# Side-chain swaps in a nanobody against a DUF3471 protein

The target is a DUF3471 domain-containing protein from Brevibacillus choshinensis, possibly a single domain of it.

Target sequence: MSVTGVYEHQCYGTITISYIDGQLSMRYNGLVFVLKPMADSRFLATLDESYTLQFPISFQTNHEGMIVSLSAPFEPGEGAKPLVFTRKEMNSLPKWSDGHDG

Starting nanobody (VHH): EVQLVESGGGLVQAGGSLRLSCVASGIVSNMNFAAWYRQPPGNERDWVATILWDLKNYADSVKGRFTVSRDNAKNTLYLQMNSLEPEDTATYYCWDFQRKIWGQGTLVTVSS

This is the structural model for those sequences.
Amino acid sequence: MSVTGVYEHQCYGTITISYIDGQLSMRYNGLVFVLKPMADSRFLATLDESYTLQFPISFQTNHEGMIVSLSAPFEPGEGAKPLVFTRKEMNSLPKWSDGHDG
Amino acid sequence: EVQLVESGGGLVQAGGSLRLSCVASGIVSNMNFAAWYRQPPGNERDWVATILWDLKNYADSVKGRFTVSRDNAKNTLYLQMNSLEPEDTATYYCWDFQRKIWGQGTLVTVSS
Repeated sequence: MSVTGVYEHQCYGTITISYIDGQLSMRYNGLVFVLKPMADSRFLATLDESYTLQFPISFQTNHEGMIVSLSAPFEPGEGAKPLVFTRKEMNSLPKWSDGHDG
Repeated sequence: EVQLVESGGGLVQAGGSLRLSCVASGIVSNMNFAAWYRQPPGNERDWVATILWDLKNYADSVKGRFTVSRDNAKNTLYLQMNSLEPEDTATYYCWDFQRKIWGQGTLVTVSS
């Protein structure tokens, strides 16, 4: 199941997962992270331009095996839970209306 | 226009501590995505620490001694520097990842 798509959090904004030049990447607040798989099914996000920040992210599936969310550790602390960004419909975009005007 | 102004540098004995501040002026909403760099005399600018929200990372040479933090009510990024060594002597700069701007720097000199 592809992990690409748009993931939203009410307070922390929008994460976009896509391929950039063949490399799985995460765009967030004007920053670009390279994503590489880890041995435990998570992905290691590395800040693309300087690699001065790395953190794991994980994707969650429902019981049908579909990816429904992604977790990121932006609020660290003992006992803190990762922030969950909910996968949104992967609509590439409406540049124009559909229907009556043809 | 947004400007970043570092302060808190100075002369300190080895083993001492300093707290640097980077204050954003102008219309700035936050310091959520920022970093500290330093430039030793005659050398290139080296990465020191990064903050993204409350997630933090440090260069190996400062890990355990330096702490980055932020106070968005004051639009301020901090660098608490403990157990300073002569090798920490440098001009320290803050960097704003979203706006892609540097501060003007504050000089830290650590004497033996």

The target's site spans strands and loops, combining aromatic and aliphatic residues such as Y12, Y28, L31, F33, L53, F55 and F74 with polar ones such as N29, T52 and E75. The starting nanobody meets it mainly through CDR2. Numbering is sequential along each chain rather than by an antibody scheme. All structures and outcomes here are computational estimates, and none has been measured.

## 1. Positions 52, 55 and 57

This design swaps L to R at position 52, L to P at position 55 and N to S at position 57, and the modelled interface deteriorates sharply. Originally, these CDR2 leucines lie against hydrophobic target residues, including F74, while binder N57 hydrogen-bonds to the backbone of target T52. The variant cannot be placed reliably, so its contacts are unknown. Burying a charge or constraining the loop with proline could each be costly.

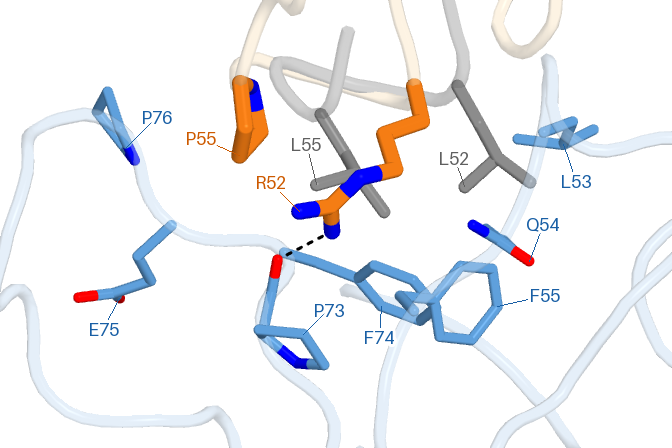
L to R at position 52 and L to P at position 55 near target L53, F55 and F74, with old side chains gray, new ones orange and target residues blue. These views use one predicted model apiece and draw its polar contacts as dashes; the text goes by what most predictions agree on, which may be fewer bonds.

## 2. Positions 50, 52 and 98

With T to F at position 50, L to K at position 52 and Q to D at position 98, the design is far inferior by the score. The swaps replace the hydrogen-bond partners of target T52 and N29, and again put a charge at position 52. No dependable binding geometry emerges, and no single swap can be blamed.

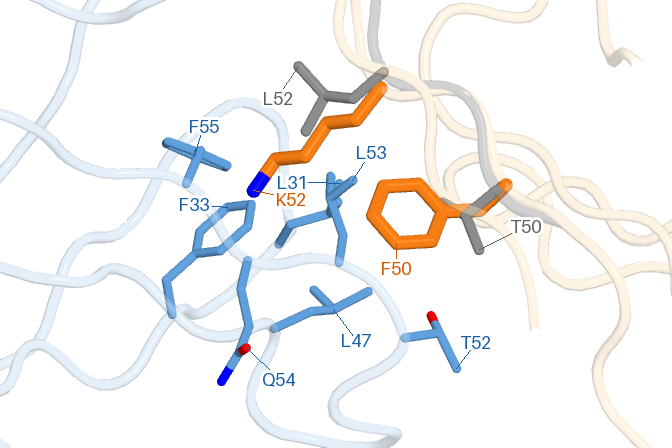
L to K at position 52 and T to F at position 50, overlaid on the earlier pose, near target F33, T52 and L53.

## 3. Position 53

Swapping W to L at position 53 makes the modelled interface deteriorate. Leucine still touches target Y12, Y28 and F74, but cannot make tryptophan's hydrogen bond to Y28. Neighbouring binder D54 also loses its backbone hydrogen bond with target F74, suggesting that the indole helps position CDR2.

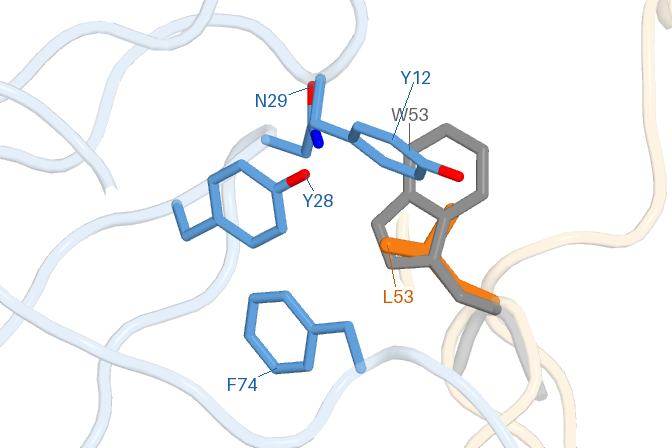
W to L at position 53, beside target Y12, Y28 and F74.

## 4. Positions 54, 55 and 57

Combining D to E at position 54, L to Y at position 55 and N to G at position 57 proves far inferior by the score. The original residues engage target T52, F55, P73, F74 and P76, but the new placement is too uncertain to interpret. The starting nanobody remains the best design so far.

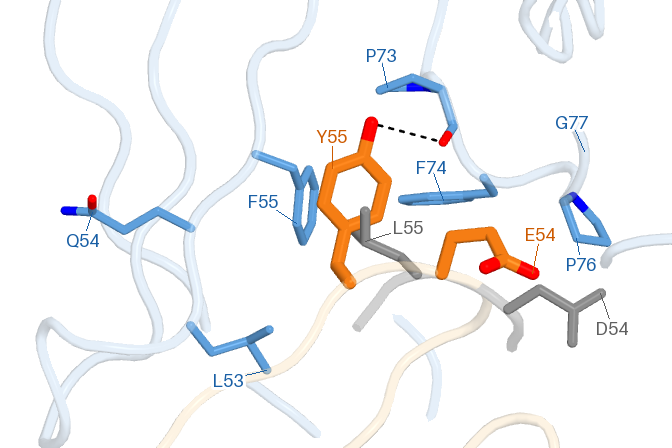
L to Y at position 55 and D to E at position 54, near target F55, P73, F74 and P76.

## 5. Position 52

After a swap of L to F at position 52, the modelled interface improves. Phenylalanine keeps leucine's contacts with target F33, L53 and F74 and also reaches Y28 and L31. The larger ring probably fills this hydrophobic patch more completely, with no polar group to bury. This becomes the best design so far.

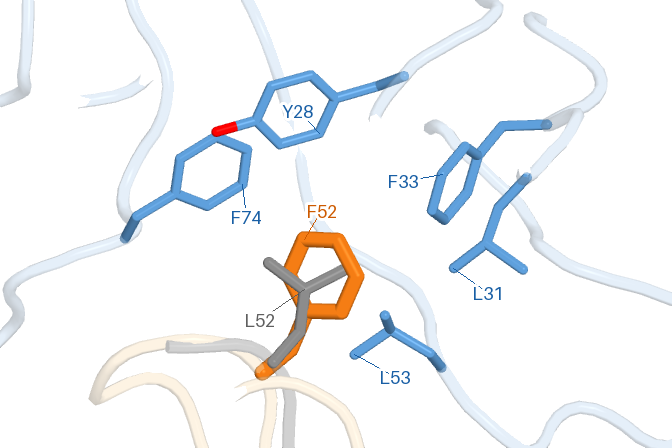
L to F at position 52, among target Y28, L31, F33, L53 and F74.

## 6. Position 33

The design with F to Y at position 33, in the binder's CDR1, is inferior by the score. Tyrosine stays against target N29 and adds a hydrogen bond to it, while binder F52 gains contact with target F55. These gains do not explain the decline, and the swap is dropped.

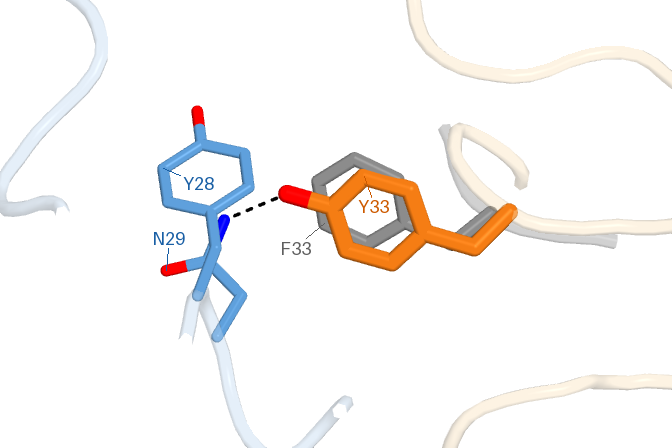
F to Y at position 33, beside target Y28 and N29.

## 7. Positions 54, 97 and 98

Here D to G at position 54 joins F to M at position 97 and Q to R at position 98, and the modelled interface improves. Glycine keeps the backbone hydrogen bond with target F74 while removing a negative charge close to target E75. In CDR3, M97 only grazes target L31, L47 and L53, where F97 rested on the first two, and R98 makes fuller contact with target N29.

Relief of charge repulsion is a plausible cause, though it is not tested alone. All three swaps are carried forward.

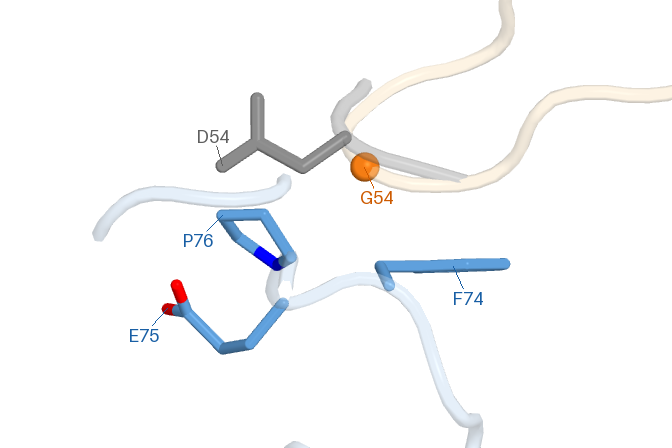
D to G at position 54, near target F74, E75 and P76.

## 8. Position 55

With L to P at position 55 alone, the modelled interface deteriorates severely. Proline still meets target F55, P73 and F74, but binder N57 loses its hydrogen bonds to the backbone of target Y51 and T52. Proline restricts backbone angles, so it may distort CDR2 beyond its own position.

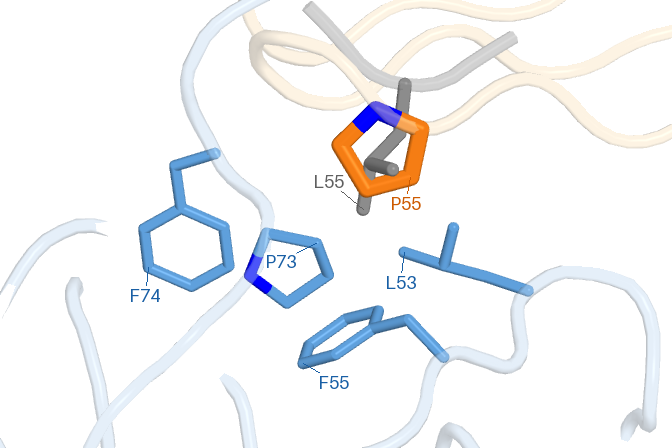
L to P at position 55, beside target F55, P73 and F74.

## 9. Position 98

Swapping R to Q at position 98 leaves the modelled interface essentially unchanged. Glutamine hydrogen-bonds to the backbone of target N29, a residue arginine simply leans on. This suggests that arginine was not the main source of design 7's gain. R98 stays.

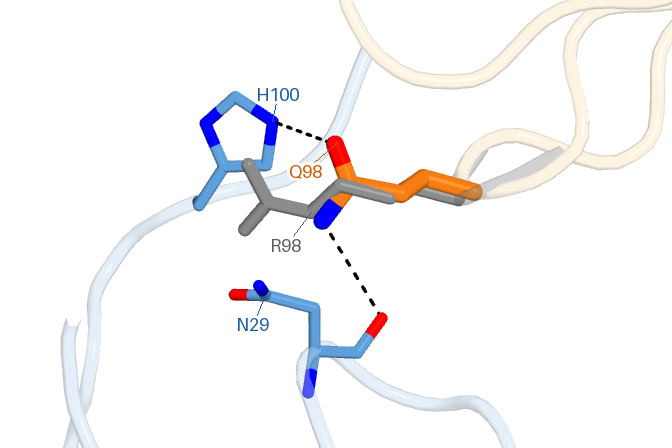
R to Q at position 98, with target N29 and H100.

## 10. Position 98

A design with R to A at position 98 is about level with the best design so far. Alanine hardly reaches target N29, while binder W53 gains packing against target Y28. Since removing most of the side chain costs so little, it probably contributes little. R98 is again retained.

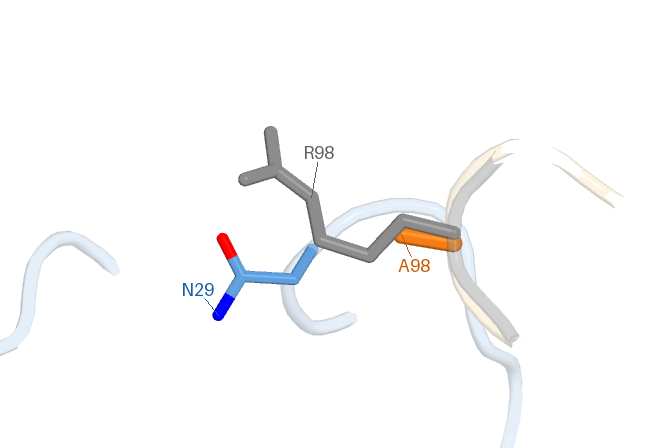
R to A at position 98, beside target N29.

## 11. Position 33

Made now on design 7, F to Y at position 33 is again inferior by the score. The hydrogen bond to target N29 reappears, and binder R98 loses its contact with that residue. One possibility is that the bond fails to repay the cost of stripping water from the hydroxyl.

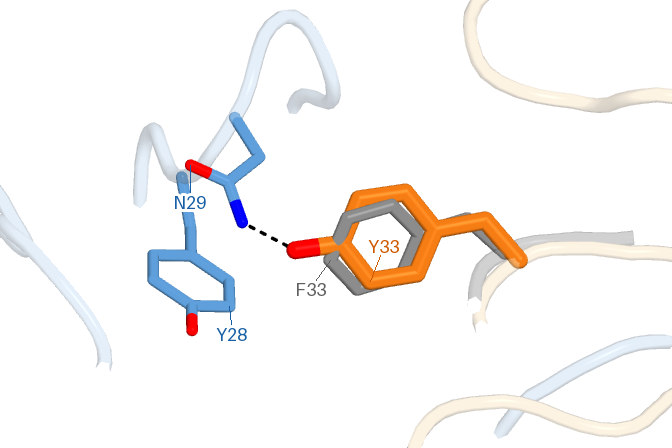
F to Y at position 33, with target Y28 and N29.

## 12. Position 57

On swapping N to Q at position 57, the modelled interface improves. Asparagine hydrogen-bonds to the backbone of target Y51 and T52. Glutamine, one methylene longer, instead bonds to the backbone of target Q54 and lies against L53. Binder L55 also gains contact with target P76. The extra reach seems to let one side chain supply both polar and nonpolar contact, and this becomes the best design so far.

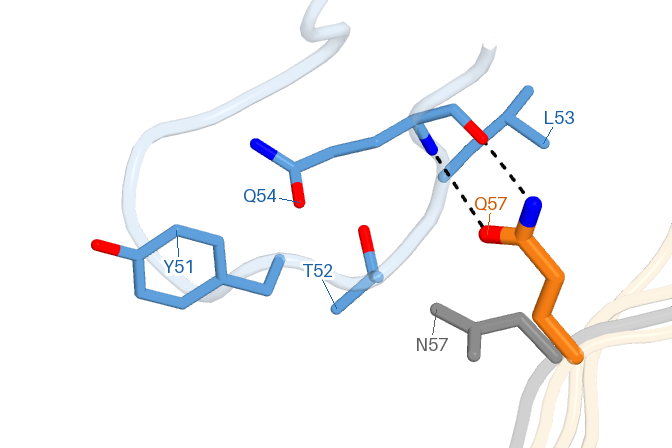
N to Q at position 57, along target Y51, T52, L53 and Q54.

## 13. Positions 53, 97 and 98

Together, W to I at position 53, M to W at position 97 and R to Y at position 98 are inferior by the score. Isoleucine touches target Y12, Y28, F74 and E75 but lacks the hydrogen bond to Y28. Binder W97 adds contact with target L47, and Y98 stays on target N29. The missing bond echoes design 3, though the CDR3 swaps may also matter.

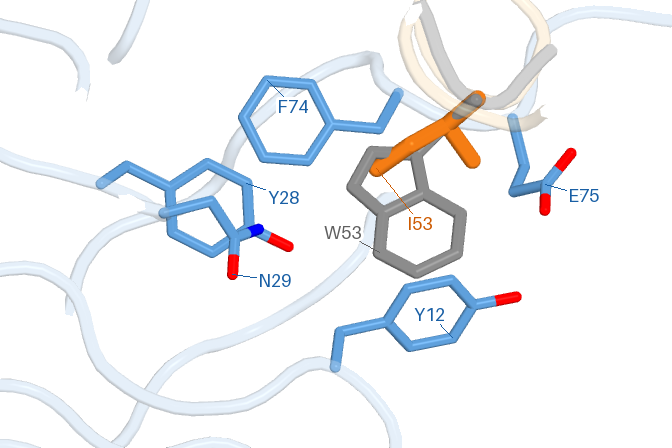
W to I at position 53, near target Y12, Y28, F74 and E75.

## 14. Positions 52, 54 and 98

This design swaps F to L at position 52, G to D at position 54 and R to Q at position 98, and the modelled interface deteriorates. Leucine gives up target Y28, L31 and F33, and aspartate returns a negative charge beside target E75. Binder L55 loses target P73 and F74 while gaining L53. Given design 9, positions 52 and 54 are the likelier causes.

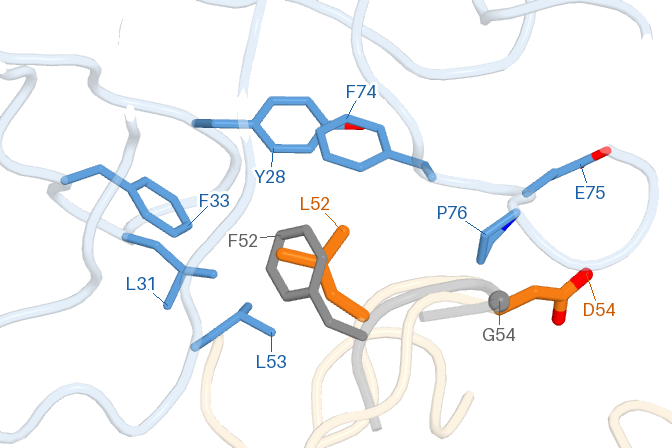
F to L at position 52 and G to D at position 54, near target Y28, L31, F33, F74 and E75.

## 15. Position 52

Swapping F to H at position 52 gives an inferior design by the score. Histidine keeps target Y28, L53 and F74 but loses L31 and F33. Its smaller, more polar ring appears less suited to this hydrophobic patch.

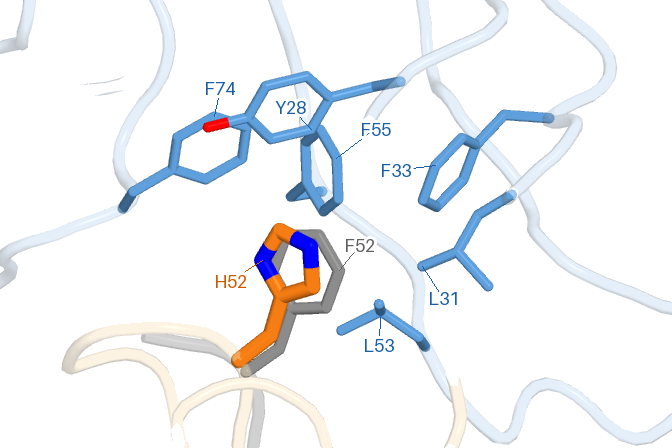
F to H at position 52, among target Y28, L31, F33, L53 and F74.

## 16. Positions 53, 55 and 98

With W to D at position 53, L to I at position 55 and R to T at position 98, the modelled interface deteriorates greatly. Binder I55 loses target P76, and T98 touches target L31 instead of N29. Aspartate still hydrogen-bonds to target Y28, so that bond alone is evidently not enough. A charge among aromatic rings may be costly, but its effect is not isolated.

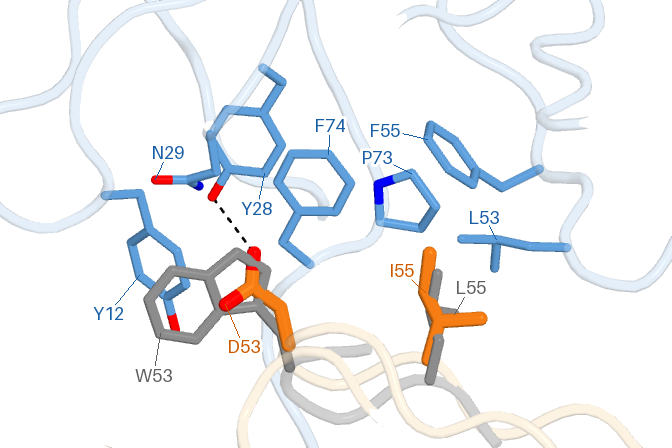
L to I at position 55 and W to D at position 53, near target Y12, Y28, F55 and F74.

## What this target wants from a binder

The best overall is design 12, far superior to the start by the score, with a confidently predicted interface. Its new residues are F52, G54, Q57, M97 and R98.

Final sequence: EVQLVESGGGLVQAGGSLRLSCVASGIVSNMNFAAWYRQPPGNERDWVATIFWGLKQYADSVKGRFTVSRDNAKNTLYLQMNSLEPEDTATYYCWDMRRKIWGQGTLVTVSS

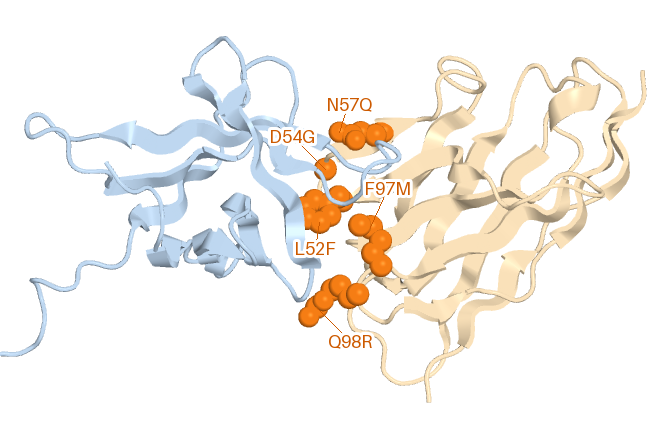
The whole final complex, with the target pale blue, the binder pale orange and side chains that differ from the start as orange spheres.

The predictions favor an interface carried by the binder's CDR2. Position 52 suits a large nonpolar ring spanning target Y28, L31, F33, L53 and F74. Position 53 prefers tryptophan, which combines aromatic packing with a hydrogen bond to target Y28. Leucine at 55 covers target F55, P73, F74 and P76, and glutamine at 57 reaches the backbone of target Q54. Glycine at 54 keeps a backbone hydrogen bond without repelling target E75, although its benefit is inferred from combined swaps.

Outside CDR2, the models prefer phenylalanine to tyrosine at binder position 33, accept arginine, glutamine or alanine at 98, and leave the needs of 97 unresolved. They disfavor proline at 55, smaller or polar residues at 52 and smaller ones at 53. Less directly, they argue against charge at 52 or 53 and acidic residues at 54.